# Editing a minibinder against a bacterial bAvd-like domain-containing protein

Target, a bacterial bAvd-like domain-containing protein: MCAKVYPHQNFYAKSKQTAHDTPLFRATYKLYLAWYRHCQIIPKKDRFAIGQKTENLLLEIMTLVVAAYHTKDASRKREILFQINLKSESVKILFRLAKDVRAIEQQHYIDYESRLQEIGKMIGGWIRQTQSSSIG

Starting binder: GSEPLERLFDSLVGVLFADPFDPERIAELVDDYLERNDTPAAASVADAQRENAGKEPIARYVYIVARNGRPLLPLADEEAARRRQ

The two are predicted to dock like this:
Amino acid sequence: MCAKVYPHQNFYAKSKQTAHDTPLFRATYKLYLAWYRHCQIIPKKDRFAIGQKTENLLLEIMTLVVAAYHTKDASRKREILFQINLKSESVKILFRLAKDVRAIEQQHYIDYESRLQEIGKMIGGWIRQTQSSSIG
Amino acid sequence: GSEPLERLFDSLVGVLFADPFDPERIAELVDDYLERNDTPAAASVADAQRENAGKEPIARYVYIVARNGRPLLPLADEEAARRRQ
């Protein structure tokens, strides 16, 4: 009588994906969608200032993530990642402002800030990866 | 409702992160979607394509997909999100 053995399968088949680029894009996209939907229910005055600015920054981050992926020179890639980091910090400020002016409630602010913290970890990890690769 | 648009998004993400980057492939996917769909969502994607034509190709298609493709159906998505809450 043979015991069945279930093999451990490694579905890590996508050799082009890194730990940083596609997860960062998708995390930013999900945050963008959450913010876009939330803006449909906040007062119109806040939509035109805080809402639209935040939405545009998230789209810019998504664009820069794709550009960074396609940039092979480590120094230029790092410059793009620094721009992503600066824009992510601007989004944090806008989320705090949205809470302070009561355009969003505290529980939504905590959720958005938590998602930005995860995004920030991915940005930082990617920057560190480019520094290790570029020391040539 | 939004299944054809979700398929477009997934396909575009694949091409956006392909090596080499091929903006003509992205344009073909969008054009195929617009030919196959005569819906308010498709009209909004066509509007987004026109509004973003002056952008660099990466920015153009990120903006088309993220800003105008999926978010143009908010009522169905809002109801689904509420039910998950």
């Amino acid at each position: 009588m043979c015991a069945k053995v279930y093999p451990h399968q490694n579905f890590y088949a996508k050799s082009k994906q890194t730990a940083h680029d596609t997860p960062l894009f998708r995390a930013t996209y999900k945050l963008y969608l959450a913010w876009y939907r939330h803006c449909q229910i906040i007062p119109k005055k806040d939509r035109f200032a805080i809402g639209q600015k935040t939405e545009n920054l998230l789209l810019e981050i998504m664009t820069l993530v794709v550009a960074a992926y396609h940039t092979k020179d480590a120094s230029r890639k790092r410059e793009i990642l620094f721009q992503i980091n600066l824009k992510s910090e601007s989004v944090k400020i806008l989320f705090r402002l949205a809470k302070d002016v009561r355009a969003i409630e505290q529980q939504h602010y905590i959720d958005y800030e938590s998602r930005l913290q995860e995004i920030g970890k991915m940005i930082g990890g990617w920057i560190r990866q480019t520094q290790s690769s570029s020391i040539g | 409702g939004s299944e054809p648009l979700e398929r477009l998004f997934d396909s575009l993400v694949g091409v956006l992160f392909a090596d080499p980057f091929d903006p003509e492939r992205i344009a073909e996917l969008v054009d195929d979607y617009l030919e196959r769909n005569d819906t308010p969502a498709a009209a909004s994607v066509a509007d987004a394509q026109r509004e973003n034509a002056g952008k660099e190709p990466i920015a153009r298609y990120v903006y088309i997909v993220a800003r105008n493709g999926r978010p143009l159906l908010p009522l169905a998505d809002e109801e689904a999100a509420r039910r998950r809450q």

All structures and binding changes here were computed from predicted interfaces rather than measured.

## Mutant 1: I58E/A66L/R67L

Following I58E/A66L/R67L, the binder was predicted to bind far less tightly than the starting design, which remained the incumbent. On the binder's fourth helix, Ile58 had rested against target Thr63 and Val66, Ala66 against Tyr32, and Arg67 had formed a salt bridge with Glu55. The mutant could not be placed reliably. Putting a charge on a largely nonpolar patch, crowding the tyrosine and removing the salt bridge could each have contributed.

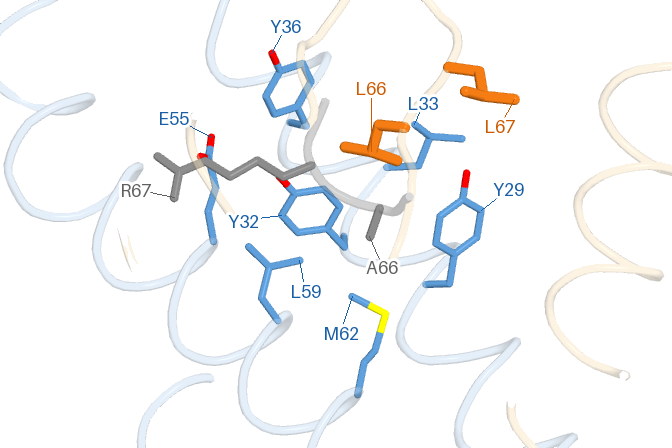
A66L and R67L near target Tyr32, Glu55 and Leu59, with old side chains gray, new ones orange and target residues blue. Dashes in these pictures mark polar contacts in a single prediction; a bond that most other predictions lack is treated as absent in the text.

## Mutant 2: A18L/I58S/P71F

Against the incumbent, A18L/I58S/P71F lost heavily on predicted affinity, and its docking was uncertain. Binder Ala18 and Pro71 had only grazed target His70 and Tyr36, respectively. Binder Ile58 had more to lose, since a small polar serine would cover target Thr63 and Val66 poorly, but the two bulky replacements could also have hurt.

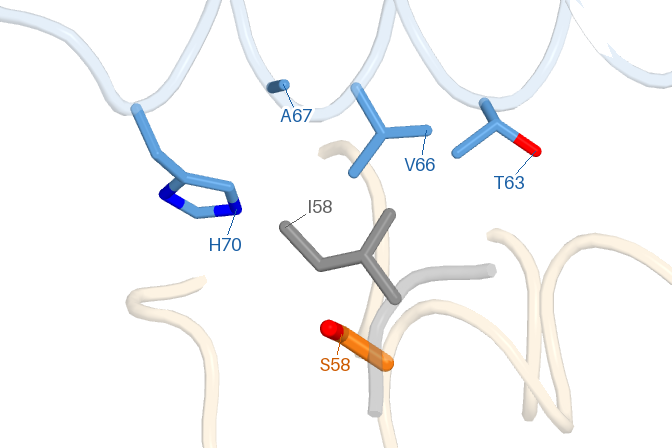
I58S laid onto the incumbent's pose, near target Thr63, Val66, Ala67 and His70.

## Mutant 3: V62Q/Y63R/P71I

Following V62Q/Y63R/P71I, the complex showed severely impaired binding in the model. Binder Val62 had sat against target Met62 and Thr63, and binder Tyr63 against Leu59. No dependable arrangement emerged for the mutant. Burying a polar glutamine beside methionine was a plausible cost, though it could not be separated from the other edits.

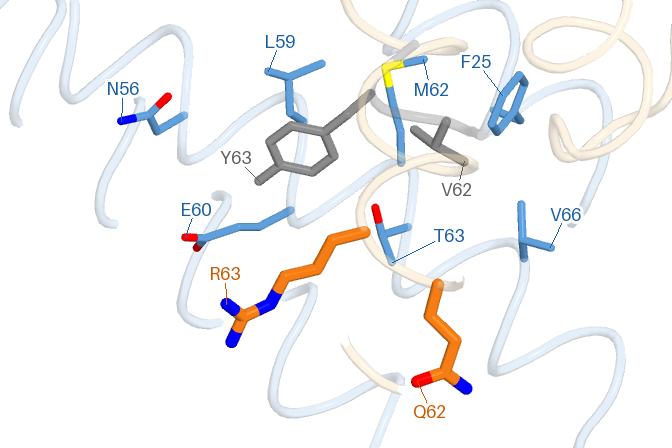
V62Q and Y63R superimposed on the incumbent's pose, near target Leu59, Met62 and Thr63.

## Mutant 4: V13L/A18S/P74D

Once V13L/A18S/P74D was introduced, the predicted interaction strengthened, and this mutant became the incumbent. On the binder's first helix, Leu13 kept valine's contact with target Phe25, while loop residue Ser18 only brushed target Tyr69 and His70. On its fourth helix, Asp74 hydrogen-bonded to target Tyr36, where proline had made no lasting contact.

The binder also shifted, bringing its Val62 onto target Phe25 and its Leu73 onto Arg37. The carboxylate's hydrogen bond, the longer leucine and the removal of a helical proline may all have helped.

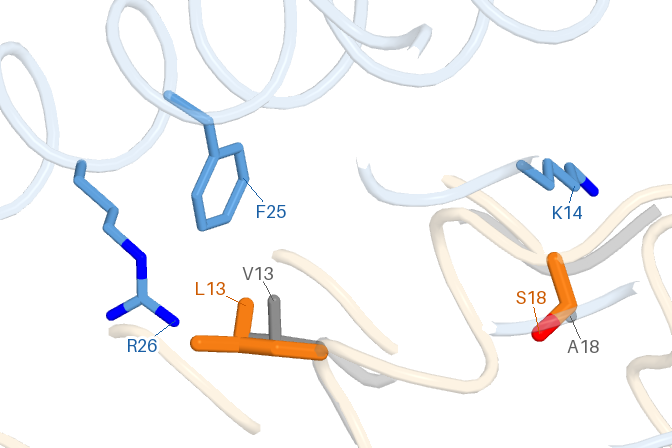
A18S and V13L, with target Lys14, Phe25 and Arg26.

## Mutant 5: I26A

Following I26A, the binder was expected to bind far more tightly, and the edit was kept. Neither isoleucine nor alanine at this spot in the binder's second helix touched the target consistently, so contacts did not explain the gain. Alanine, being small and helix-friendly, may have let the binder's own helices settle differently.

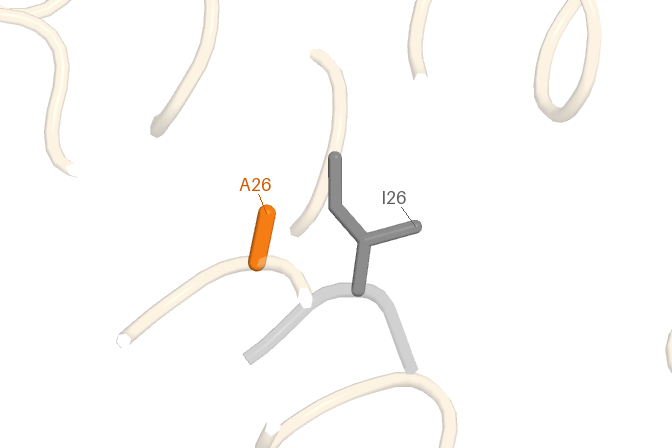
I26A, with no target residue close enough to draw.

## Mutant 6: D38P/Y63R/N68I

D38P/Y63R/N68I beat the incumbent on computed affinity and replaced it. Binder Arg63 lay against target Leu59 as tyrosine had, presumably using its aliphatic stem, while binder Pro38 and Ile68 stayed off the interface. The binder's Leu13 gained target Phe11, but its Val62 lost Val66, Leu73 lost Leu33, and Asp74 lost the hydrogen bond to Tyr36.

Those changes gave no clear reason for the improvement. Arg63 was evidently tolerable here, which cast more suspicion on V62Q or P71I in mutant 3.

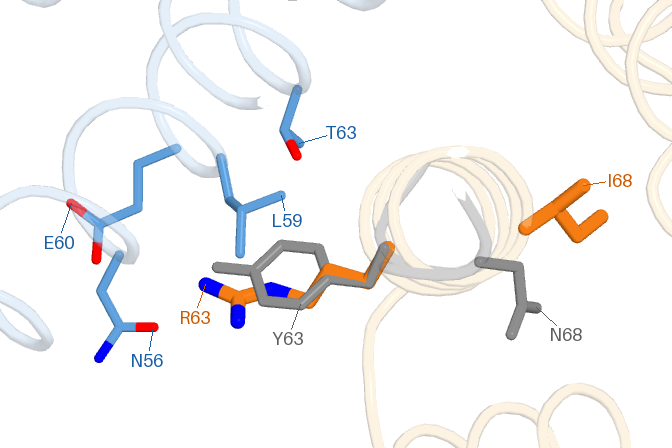
Y63R and N68I, with target Asn56, Leu59, Glu60 and Thr63.

## Mutant 7: I58Y/A66W/R70Y

Following I58Y/A66W/R70Y, modelled binding was greatly impaired. Binder position 58 traded target Thr63, Val66 and Ala67 for packing and a hydrogen bond with His70. Binder Trp66 hydrogen-bonded to target Tyr32 and reached Leu59. Binder Tyr70 kept target Tyr36 but gave up arginine's contact with Tyr32 and salt bridge to Glu55.

The binder moved, picking up target Tyr29 and Leu33 while its Leu13, Leu16 and Phe21 lost their packing against Phe11, Val66 and His70. The large rings probably pried it from a better fit, despite the new hydrogen bonds.

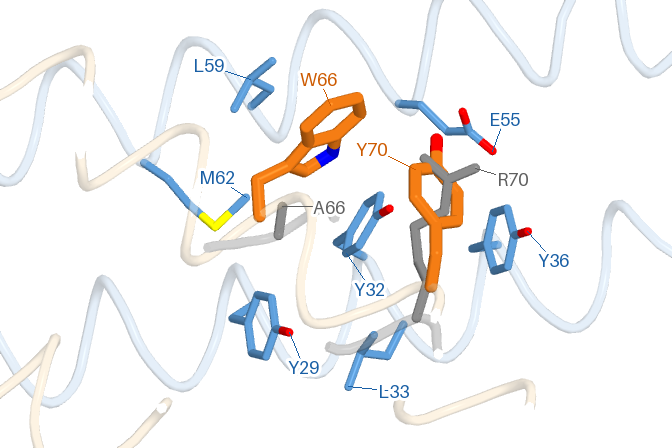
R70Y and A66W near target Tyr32, Tyr36, Glu55 and Leu59.

## Mutant 8: G14S/L75E

Once G14S/L75E was introduced, the predicted interaction persisted at about the same strength, so the incumbent stayed. Neither position engaged the target steadily before or after. Elsewhere, binder Leu73 and Asp77 gained target Leu33 and Arg37, while binder Leu16 slipped off Val66, possibly an even trade.

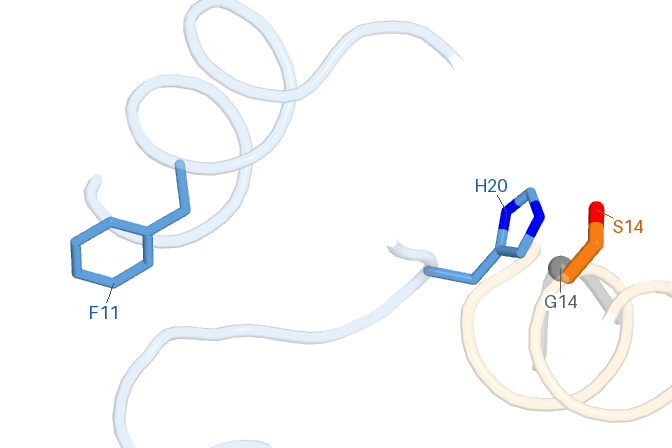
G14S, with target Phe11 and His20.

## Mutant 9: K55L/L75E

Following K55L/L75E, the binder was predicted to bind about as tightly as the incumbent, and neither edit was kept. Removing a positive charge from a binder loop and adding a negative one to the fourth helix seemed to matter little, probably because both sites lay outside the interface.

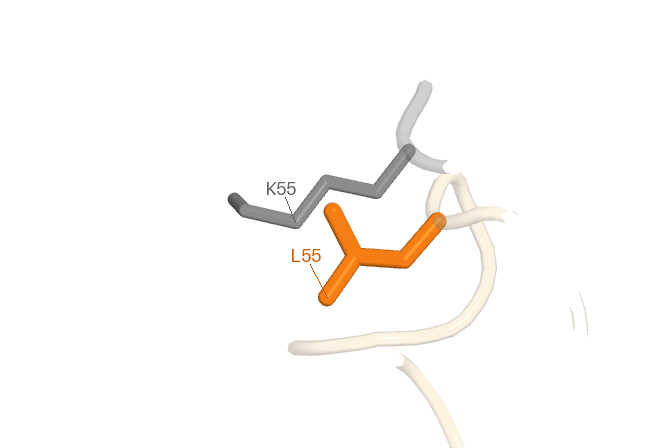
K55L, with no target residue near enough to show.

## Mutant 10: D19E/A59E

Against the incumbent, D19E/A59E roughly tied on predicted affinity and was set aside. Binder Glu19 preserved aspartate's salt bridge to target Lys72, adding contact with Tyr69 and a hydrogen bond to His70. Binder Glu59 leaned on target Thr63, which alanine had only skimmed. The binder's Phe17 and Val62 gained target Asp21 and Val66, while its Leu13 lost Phe11. The cost of desolvating and ordering flexible glutamates may have offset the additions.

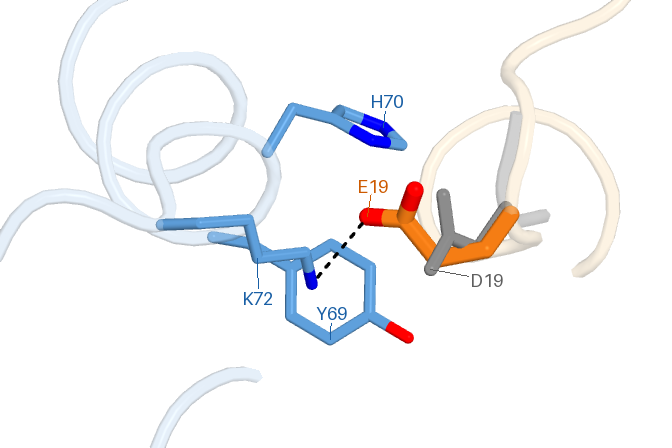
D19E beside target Tyr69, His70 and Lys72.

## Mutant 11: G14S

Following G14S alone, the complex showed essentially unchanged computed binding, and the incumbent stood. Like glycine, serine in the binder's first helix found no steady partner. Binder Leu13 again lost target Phe11, suggesting that this contact was dispensable.

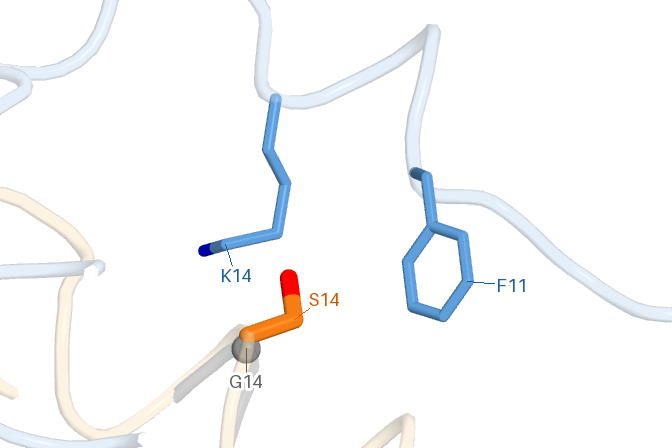
G14S, with target Phe11 and Lys14.

## Mutant 12: D10G/A66R/L73Y

Once D10G/A66R/L73Y was introduced, the predicted interaction weakened sharply, leaving no trustworthy binding geometry. Binder Asp10 had been at the fringe of target His8 and Phe11, while binder Ala66 and Leu73 had contacted Tyr32 and Arg37. A larger residue at 66 had again accompanied a steep loss, consistent with limited room there. However, glycine could have loosened the first helix, and Tyr73 might have fitted poorly.

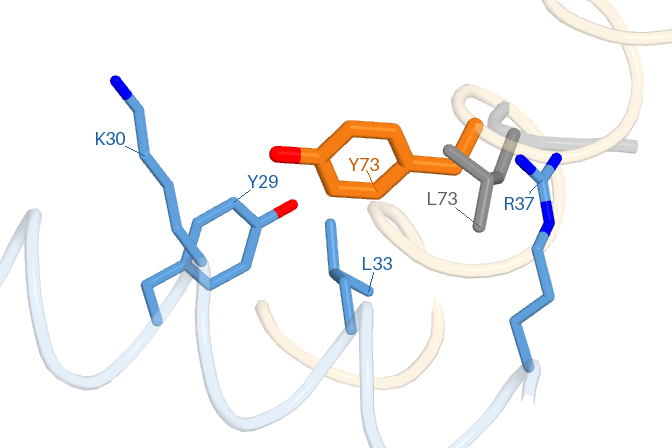
L73Y laid onto the incumbent's pose, near target Tyr29, Leu33 and Arg37.

## Mutant 13: L13W/F17V/D19W

Following L13W/F17V/D19W, the binder was expected to bind less tightly, and the edits were dropped. Binder Val17 retained the backbone hydrogen bond to target Tyr69 but lost phenylalanine's packing against Lys16, Phe25, Val66 and Tyr69. Binder Trp13 kept target Phe25 and exchanged Phe11 for Arg26 and Tyr29. Binder Trp19 lay against target His70 and Lys72 without the former salt bridge.

The pose shifted, and binder Val62 gained target Val66. The new contacts probably could not make up for the missing phenyl ring and charge pair, although no edit was tested alone.

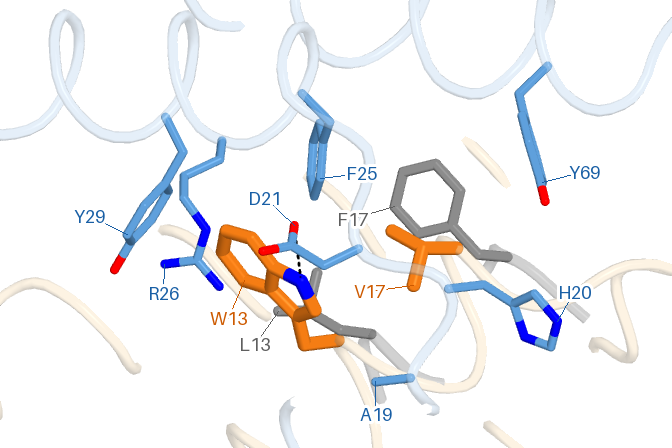
F17V and L13W, with target Phe25, Arg26, Tyr29 and Tyr69.

## Mutant 14: F9W

F9W came out about level with the incumbent on modelled affinity and was not adopted. Binder Phe9 had touched target His8 and Tyr29. Tryptophan kept Tyr29, added a hydrogen bond to it and swapped His8 for Phe11, so either aromatic ring appeared to suit this first-helix site.

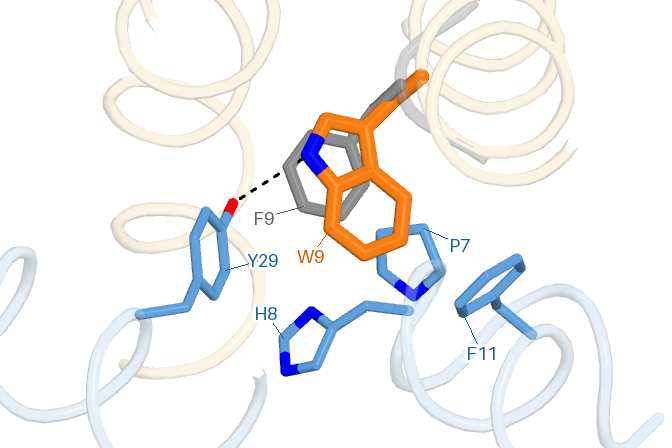
F9W near target Pro7, His8, Phe11 and Tyr29.

## Mutant 15: G14E/D19E/A59E

Following G14E/D19E/A59E, predicted binding was much the same, leaving the incumbent in place. Binder Glu14 formed a salt bridge with target Lys16, but binder Glu19 exchanged the Lys72 bridge for a hydrogen bond to His70. The binder's Glu59 met target Thr63, its Phe17 gained Asp21, and its Val62 gained Phe25 and Val66. As in mutant 10, extra glutamates bought little, perhaps because water competes well for such polar partners.

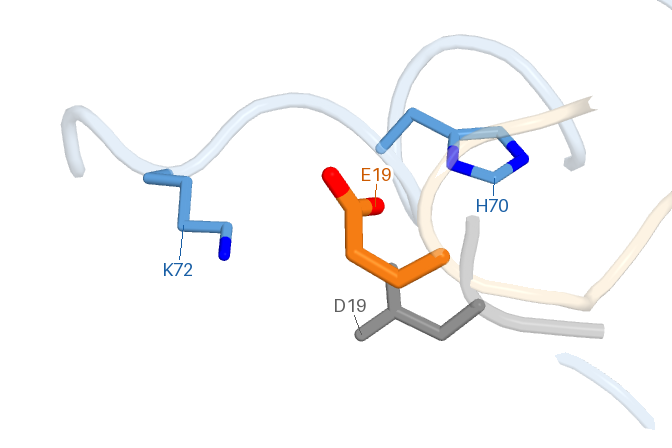
D19E beside target His70 and Lys72.

## Mutant 16: G14S/P71V

Once G14S/P71V was introduced, the computed interaction strengthened, and both edits were kept. Neither residue held a steady target contact, but binder Val62 regained target Val66, binder Leu73 met Tyr36, and binder Asp74 recovered its hydrogen bond to Tyr36.

Because G14S alone had been neutral, P71V likely made the difference. Removing proline may have helped the fourth helix seat itself. Phenylalanine and isoleucine at 71 had appeared in heavy losers, but alongside polar edits at 58 or 62 that could have masked any benefit.

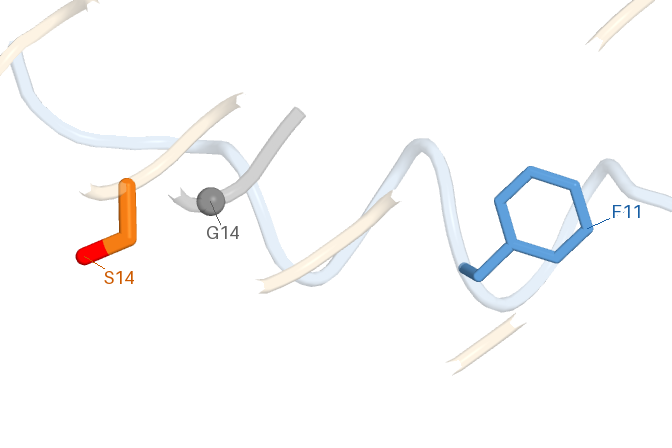
G14S, with target Phe11.

## The final design and what the target wants

Mutant 16 was the best overall, with far stronger predicted binding than the start. It carried V13L/G14S/A18S/I26A/D38P/Y63R/N68I/P71V/P74D.

Final binder: GSEPLERLFDSLLSVLFSDPFDPERAAELVDDYLERNPTPAAASVADAQRENAGKEPIARYVRIVARIGRVLLDLADEEAARRRQ

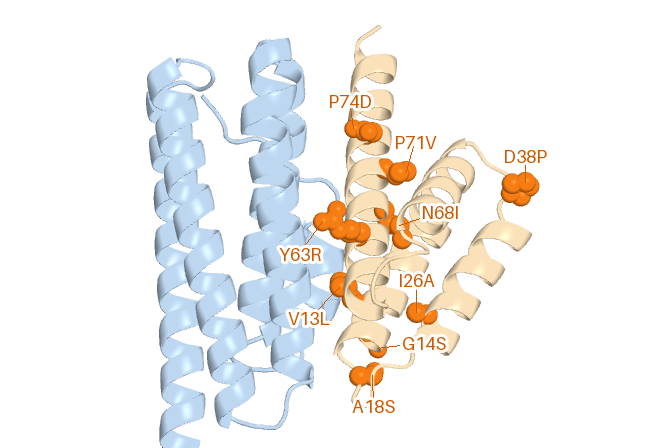
The final complex, with the target pale blue, the binder pale orange and side chains that differ from the start as orange spheres.

On the binder's first helix, the predictions favored an aromatic residue at 9 against target Tyr29, leucine at 13 against Phe25, and phenylalanine at 17 spanning Phe25, Val66 and Tyr69. The backbones of binder Leu16 and Phe17 hydrogen-bonded to target His70 and Tyr69, and binder Phe21 covered His70.

On the fourth helix, they favored compact nonpolar residues: Ile58 and Val62 over the target's Met62, Thr63 and Val66 patch, and Ala66 beside Tyr32. Tyrosine or arginine at binder position 63 could cover target Leu59. Farther along, binder Arg70 engaged target Tyr32, Tyr36 and Glu55, while binder Leu73, Asp74 and Asp77 supplied packing, a hydrogen bond and a salt bridge around target Tyr36 and Arg37. Away from the interface, alanine at binder position 26 helped, as probably did valine at 71.

The predictions argued against polar or bulky replacements at binder position 58, glutamine at 62, enlarging Ala66, and giving up Phe17 or Arg70, though each warning came from combined edits. Additional glutamates brought no clear predicted gain, even when they made new contacts.